User: The target is a Roadblock/LAMTOR2 domain-containing protein from unclassified Nitrososphaerota.

Target sequence: MTDDKVTISRVQRHLTCPQVTMVIDKQGSIIECQITESIGKIIDLSELTYIAKLVSLRYDVAQFHAILDGLQMTINIFKHVLTLTTFLNDGKLLIVIVPKNVNLFDLINAGEDVIGIEAFPPNRLAEK

Starting nanobody, numbered sequentially: QVQLQESGGGLVQAGGSLRLSCAASGSTLSNYATGWYRQAPGKEREFVAGINSRGITVYADSVKGRFTISRDNAKNTVYLQMNSLKPEDTAVYYCAVDTDEDSLKLNYPPGDMDYWGQGTQVTVSS

Computed backbone of the complex, before any changes:
């Protein structure tokens, strides 16, 4: 199983809902993509290559990484879907699209597992 | 002329696994979309899983997380790995190819498919 297929399978362990889970390169080309058929009732699947391209253009944000000490993930809330975008190795991006009724923290946890971070770390000022 | 040969079907206990193969001749499967479909007695043929020329995979909701479609370009063969099998998975399984070269195929209605295999029986006992 390729590293990108492993990435997708990690997302799917946290999210049992209908979904699009894809890995794209820095030019916005889809490298790996797995789709649950019923998500097509919510989004127009013919637009996935366009969505990938738009995300890649938006996330060429090296300046924000330098200023704010690294962008880890982005979540967008649309009328009918939630999306997660996060950075992978080698300039690749992970994009996850799910129905809006999905628990937001399940989506965040999937992203954290993929990139190996704790988005909500304990308050270290309480340690004494 | 594309010919498709399924193999790997059989009888298996619930919770078990099978791997189906769809070997093609007369065509290079990596250029096209390949789908697996199934038909249980008295039911309409339904989509199970598909893989397009770009390697994008689509799964029916009922099999997601249990079934995996893959392609071996060197062997010109598409596989369906079926894990955690249930009696409801009992059906004749067919592979089919859509030879539309210009399509980034993400939807797999049976009417889009140009060539079909003969089918292989999968029976899952409780």
């Amino acid at each position: 199983m390729t590293d990108d297929k492993v990435t997708i399978s990690r997302v799917q362990r946290h999210l049992t809902c209908p979904q699009v889970t894809m890995v794209i390169d820095k030019q916005g080309s889809i490298i790996e993509c797995q789709i649950t058929e019923s998500i097509g009732k919510i989004i127009d699947l013919s637009e996935l290559t366009y969505i990938a391209k738009l995300v890649s253009l938006r996330y060429d944000v090296a300046q924000f990484h330098a200023i704010l000490d690294g962008l880890q993930m982005t979540i967008n809330i649309f009328k009918h879907v939630l999306t997660l975008t996060t950075f992978l190795n080698d300039g690749k991006l992970l994009i996850v699209i799910v129905p809006k009724n999905v628990n937001l923290f399940d989506l965040i946890n999937a992203g954290e597992d993929v990139i190996g971070i704790e988005a909500f770390p304990p308050n270290r000022l309480a340690e004494k | 002329q594309v010919q498709l040969q399924e193999s790997g079907g059989g009888l298996v206990q619930a919770g078990g696994s099978l791997r189906l193969s769809c070997a093609a001749s007369g065509s290079t499967l990596s250029n096209y979309a390949t789908g697996w479909y199934r038909q249980a007695p008295g039911k309409e043929r339904e989509f199970v899983a598909g893989i397009n020329s770009r390697g994008i995979t689509v799964y029916a909701d009922s099999v997601k997380g249990r079934f995996t479609i893959s392609r071996d370009n060197a062997k010109n063969t598409v596989y369906l790995q079926m894990n955690s099998l249930k009696p409801e998975d009992t059906a004749v399984y067919y592979c089919a190819v859509d030879t539309d070269e210009d399509s980034l195929k993400l939807n797999y209605p049976p009417g889009d498919m140009d060539y079909w295999g003969q089918g292989t029986q999968v029976t899952v006992s409780s």

Advisor: All structures and binding effects here are computed, and none has been checked by experiment.

User: What does I56V+Y59S+L104N do to the nanobody?

Advisor: In CDR2, I56 rests on target I30 and C33, while Y59 lies against target Q34 and forms backbone hydrogen bonds with I35 and E37. In CDR3, L104 touches target T49. Predicted affinity decreases sharply from the start, and no reliable pose emerges. Each change removes hydrophobic surface, which may weaken packing.

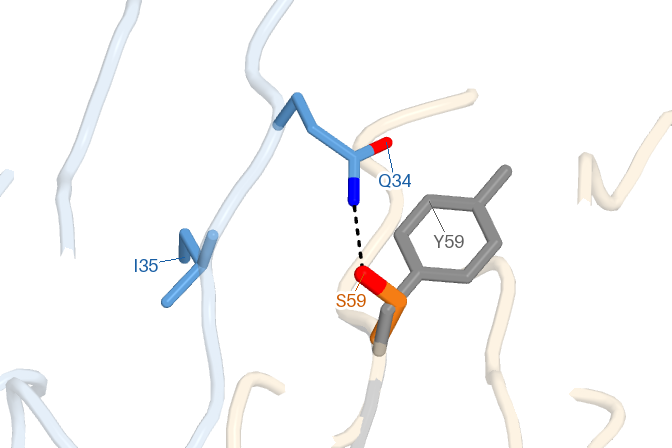
Y59S beside target Q34 and I35, with the old side chain gray, the new one orange and the target blue. These views use one predicted model apiece and draw its polar contacts as dashes; some don't hold up in repeat predictions, and the text doesn't count them.

User: What about Y59W+L104I+L106V?

Advisor: Y59 and L104 meet target Q34 and T49, and L106 in CDR3 meets target L45. This mutant ranks far lower than the start. Its placement is uncertain, but hydrophobic character alone seems insufficient, perhaps because shape matters too.

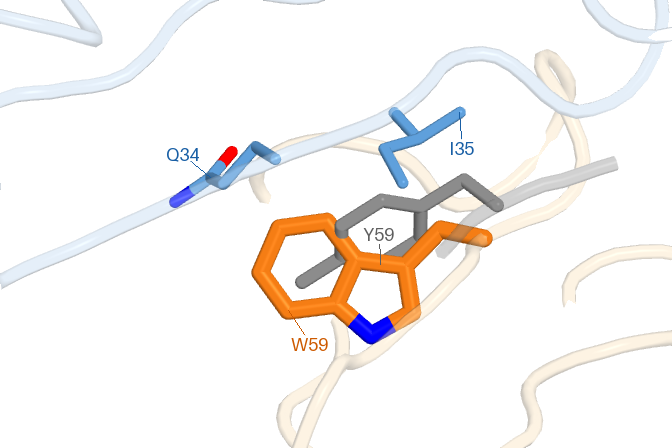
Y59W with target Q34 and I35.

User: And S53R+D102G+G111S?

Advisor: S53 in CDR2 and D102 and G111 in CDR3 have no steady contact with the target. The mutant ranks much worse and lacks a dependable pose. Contacts do not explain this, though exchanging glycines could alter the shape of CDR3.

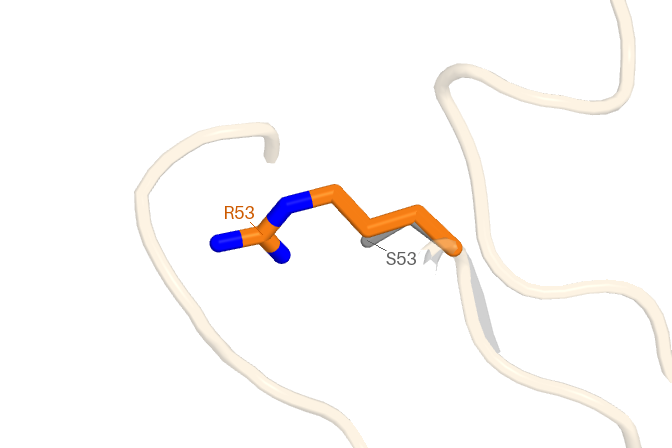
S53R overlaid on the earlier pose, with no target residue near enough to draw.

User: How does V58I+Y59D+N107S fare?

Advisor: V58 packs against target I35 and E37, Y59 against Q34, and N107 in CDR3 grazes target L45. Predicted affinity decreases. The binding geometry is unresolved, but aspartate replaces an aromatic ring with a negative charge near the target's acidic E37, a plausible cost.

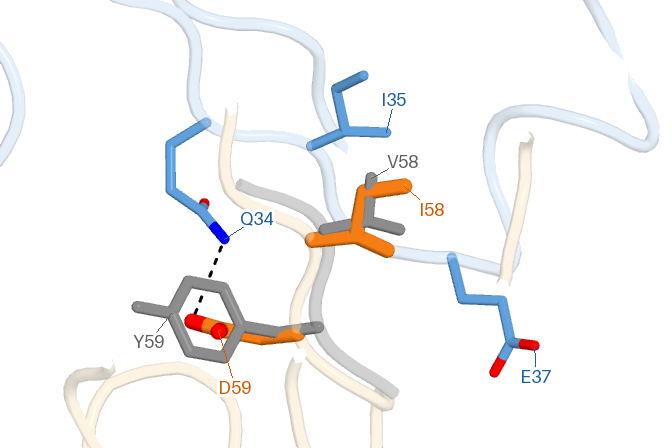
Y59D and V58I with target Q34, I35 and E37.

User: What happens with G55P+Y59L+L106D?

Advisor: G55 in CDR2 only brushes target C33, while Y59 and L106 lean on target Q34 and L45. The mutant ranks lower than the start, with no trustworthy pose. Proline may constrain the loop, and aspartate is a poor partner for leucine.

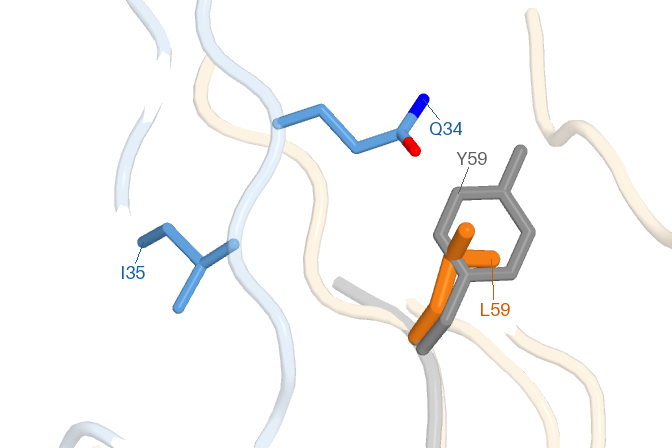
Y59L with target Q34 and I35.

User: What of I56L+T57W+L106F?

Advisor: I56 touches target I30 and C33, and L106 touches L45. T57 pairs its backbone with target C33 and I35, and makes a further hydrogen bond to the C33 backbone. Predicted affinity decreases steeply, leaving the pose in doubt. Tryptophan lacks the threonine hydroxyl that probably supplies that extra bond, and the larger rings may crowd the interface.

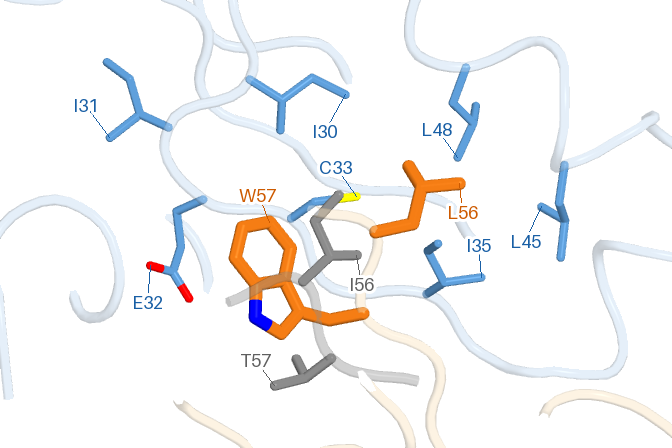
T57W and I56L with target I30, I31, E32, C33, I35, L45 and L48.

User: How about R54K+I56L+T57S?

Advisor: R54 in CDR2 skims target I30, I56 sits on I30 and C33, and T57 bonds to C33 and I35. The mutant ranks far worse and cannot be placed with confidence. Serine keeps a hydroxyl, so that group is not enough in this combination. Isoleucine and threonine branch at the beta carbon, which favors an extended backbone, and losing both may loosen the pairing.

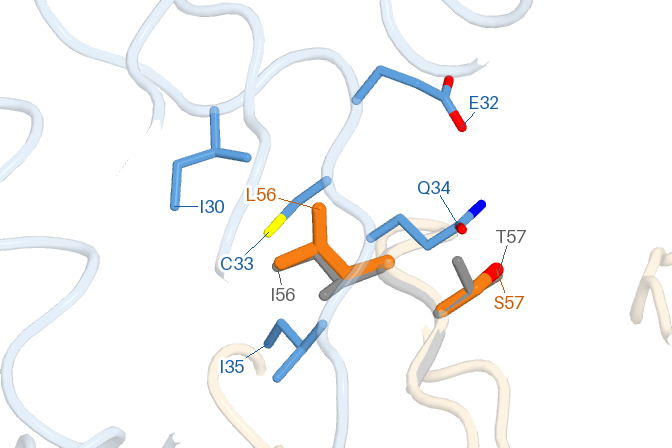
T57S and I56L overlaid on the earlier pose, with target I30, E32, C33, Q34 and I35.

User: What does T57P+Y59G+N107L give?

Advisor: T57 and Y59 bond to the target backbone from C33 to E37, and N107 lightly touches L45. Predicted affinity decreases greatly, without a settled pose. Proline has no backbone NH to donate and glycine is very flexible, so both could undermine strand pairing.

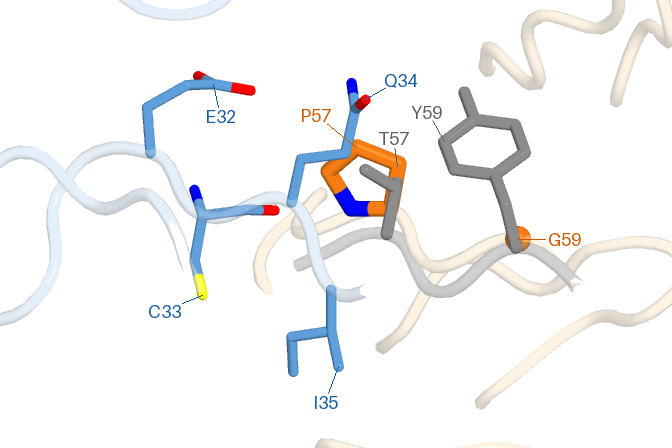
Y59G and T57P overlaid on the earlier pose, with target E32, C33, Q34 and I35.

User: And I56N+Y59W+L106V?

Advisor: The original residues contact target I30 and C33, Q34, and L45, respectively. The mutant ranks far below the start, and its pose is unreliable. Asparagine brings a polar group to a hydrophobic patch, but Y59W+L106V also appears in an earlier poor mutant, so I56N need not be responsible.

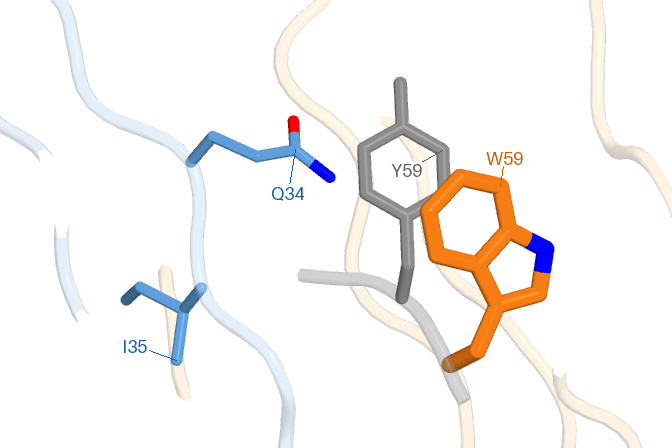
Y59W with target Q34 and I35.

User: How does T57I+V58R+Y59T compare?

Advisor: These consecutive residues run along target C33 to E37, with V58 against I35 and E37. The mutant ranks much lower. Arginine could in principle pair with E37, but no credible pose supports that. Losing the T57 hydroxyl and Y59 ring may outweigh any attraction.

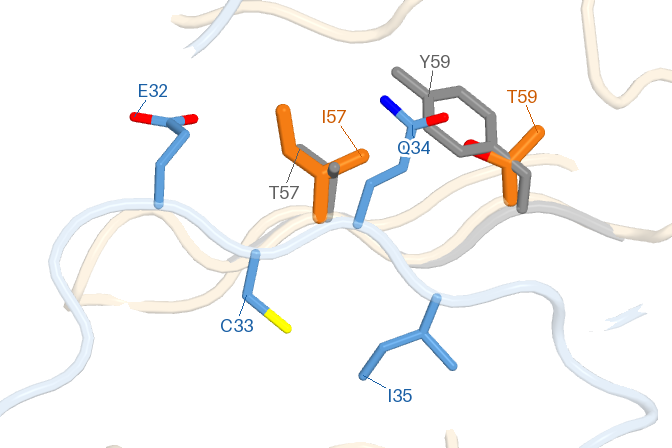
Y59T and T57I overlaid on the earlier pose, with target E32, C33, Q34 and I35.

User: What about G55V+V58M+P109D?

Advisor: G55 grazes target C33, V58 lies on I35 and E37, and P109 in CDR3 has no steady partner. Predicted affinity increases greatly, making this the current lead.

V55 packs against target I30, I31 and E32 and forms a backbone hydrogen bond with C33. M58 keeps the same partners as valine, and D109 makes no steady contact. Elsewhere, binder K64 loses its hydrogen bond to target Q34, and binder D61 comes near the like-charged target E37. Valine probably helps by extending the strand pairing and covering hydrophobic surface, though its effect is not isolated.

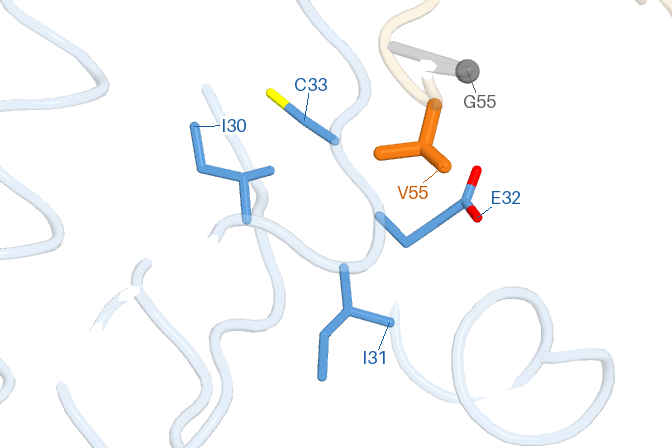
G55V with target I30, I31, E32 and C33.

User: On that background, what does I56Q+T57P+L106R do?

Advisor: I56 now rests on target C33 and I35, T57 bonds to their backbone, and L106 touches L45. The mutant ranks far worse than the current lead and has no convincing pose. Proline likely interrupts the pairing, while glutamine and arginine are ill matched to hydrophobic partners.

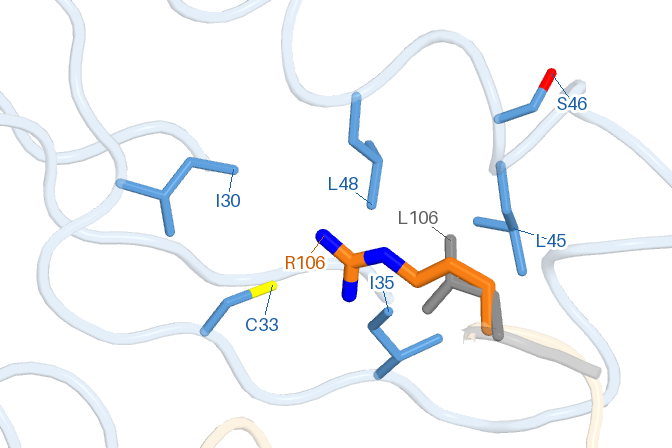
L106R overlaid on the earlier pose, with target I30, C33, I35, L45, S46 and L48.

User: And V55W+T57D+M58L?

Advisor: V55 covers target I30 to E32, T57 bonds to C33 and I35, and M58 meets I35 and E37. Predicted affinity decreases sharply, and the geometry is uncertain. Tryptophan may be too bulky, and aspartate may be repelled by target E32.

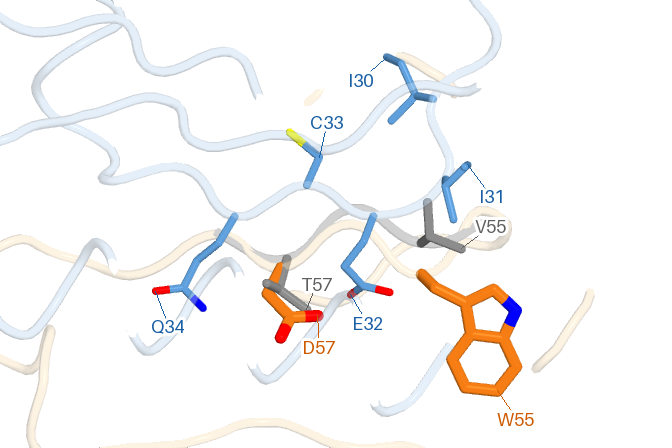
V55W and T57D overlaid on the earlier pose, with target I30, I31, E32, C33 and Q34.

User: What happens with I56L+T57Y+Y59H?

Advisor: I56 packs on target C33 and I35, T57 bonds to both, and Y59 lies against Q34. The mutant ranks far lower than the current lead.

The backbone pairing survives, and L56 keeps the same partners. Y57 gains a hydrogen bond to target K5 and packing on E32 and Q34, but loses the extra bond to the C33 backbone. H59 no longer packs on Q34. The new contacts apparently fail to make up for those lost.

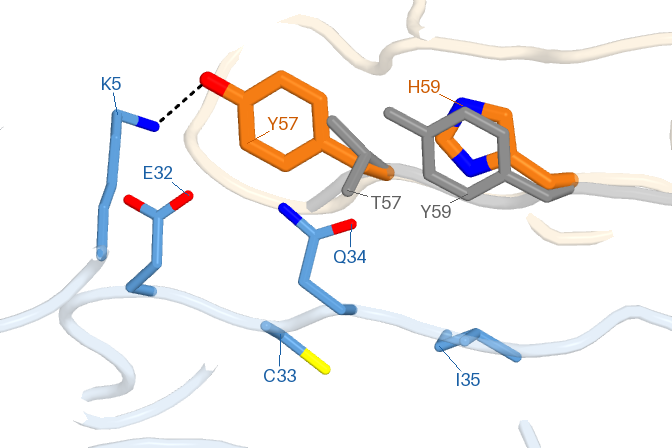
T57Y and Y59H with target K5, E32, C33, Q34 and I35.

User: How does T28I+A33D+R54D fare?

Advisor: Binder T28 and A33, in CDR1, have no steady target contact, and R54 just reaches target I30. The mutant ranks higher and becomes the current lead. None of the new residues touches the target steadily, so contacts leave the gain unexplained. Loop shape or overall charge might contribute.

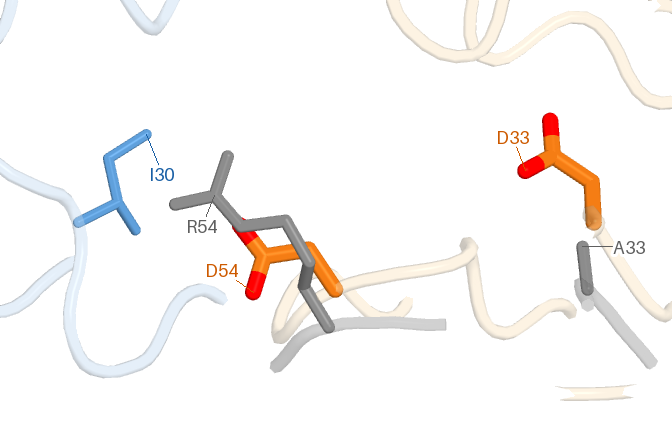
Binder R54D and A33D with target I30.

User: What does V55G+M58V+D100N do from there?

Advisor: V55 packs on target I30 to E32 and bonds to C33, M58 lies on I35 and E37, and D100 in CDR3 has no steady contact. Predicted affinity decreases, so the current lead stays.

G55 loses that packing and backbone bond, and merely brushes C33. V58 keeps the same partners, and N100 has none. This supports a role for V55, although the other changes may share in the loss.

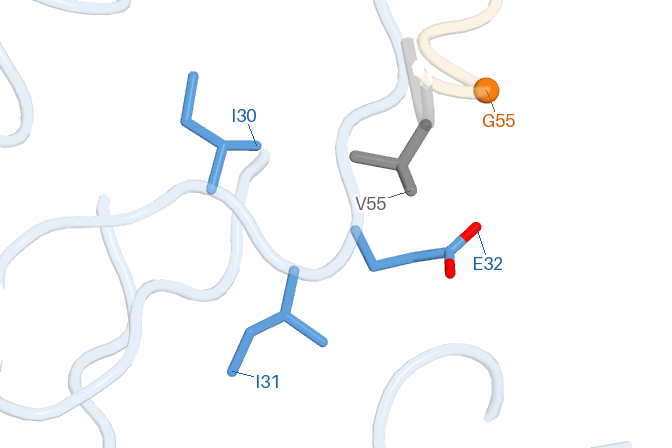
V55G with target I30, I31 and E32.

User: Which design ranks best overall?

Advisor: The one carrying T28I+A33D+R54D+G55V+V58M+P109D ranks far higher than the start and has a confidently predicted interface.

Its sequence is: QVQLQESGGGLVQAGGSLRLSCAASGSILSNYDTGWYRQAPGKEREFVAGINSDVITMYADSVKGRFTISRDNAKNTVYLQMNSLKPEDTAVYYCAVDTDEDSLKLNYDPGDMDYWGQGTQVTVSS

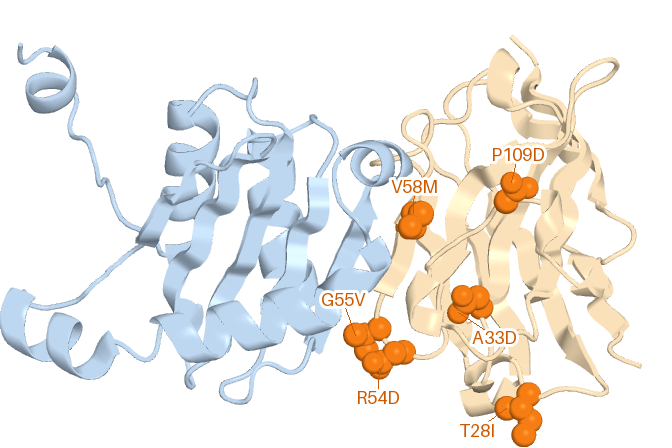
The final complex, with the target pale blue, the binder pale orange and side chains that differ from the start as orange spheres.

User: What does this target want from a binder?

Advisor: The predictions favor an extended CDR2 whose positions 55, 57 and 59 pair with the target backbone at C33, I35 and E37. They favor a compact hydrophobic valine at 55 over target I30 to E32, isoleucine at 56 against C33 and I35, and threonine at 57 for its extra bond to C33. Methionine or valine at 58 covers target I35 and E37, with methionine in the higher-ranked designs, and tyrosine at 59 packs on Q34.

The framework adds support: F47 rests on target E37, D61 packs on T36 and hydrogen bonds to S38, and K64 meets Q19 and T36. The initial CDR3 contacts with target L45 and T49 are not listed in the final interface, so their value is less clear.

The predictions argue against proline or glycine within the paired stretch, bulky rings at 55 or 57, and polar or charged groups facing hydrophobic patches. Every mutant replacing I56, T57 or Y59 ranks lower, even with similar side chains. Because changes always come in groups, these preferences remain inferences.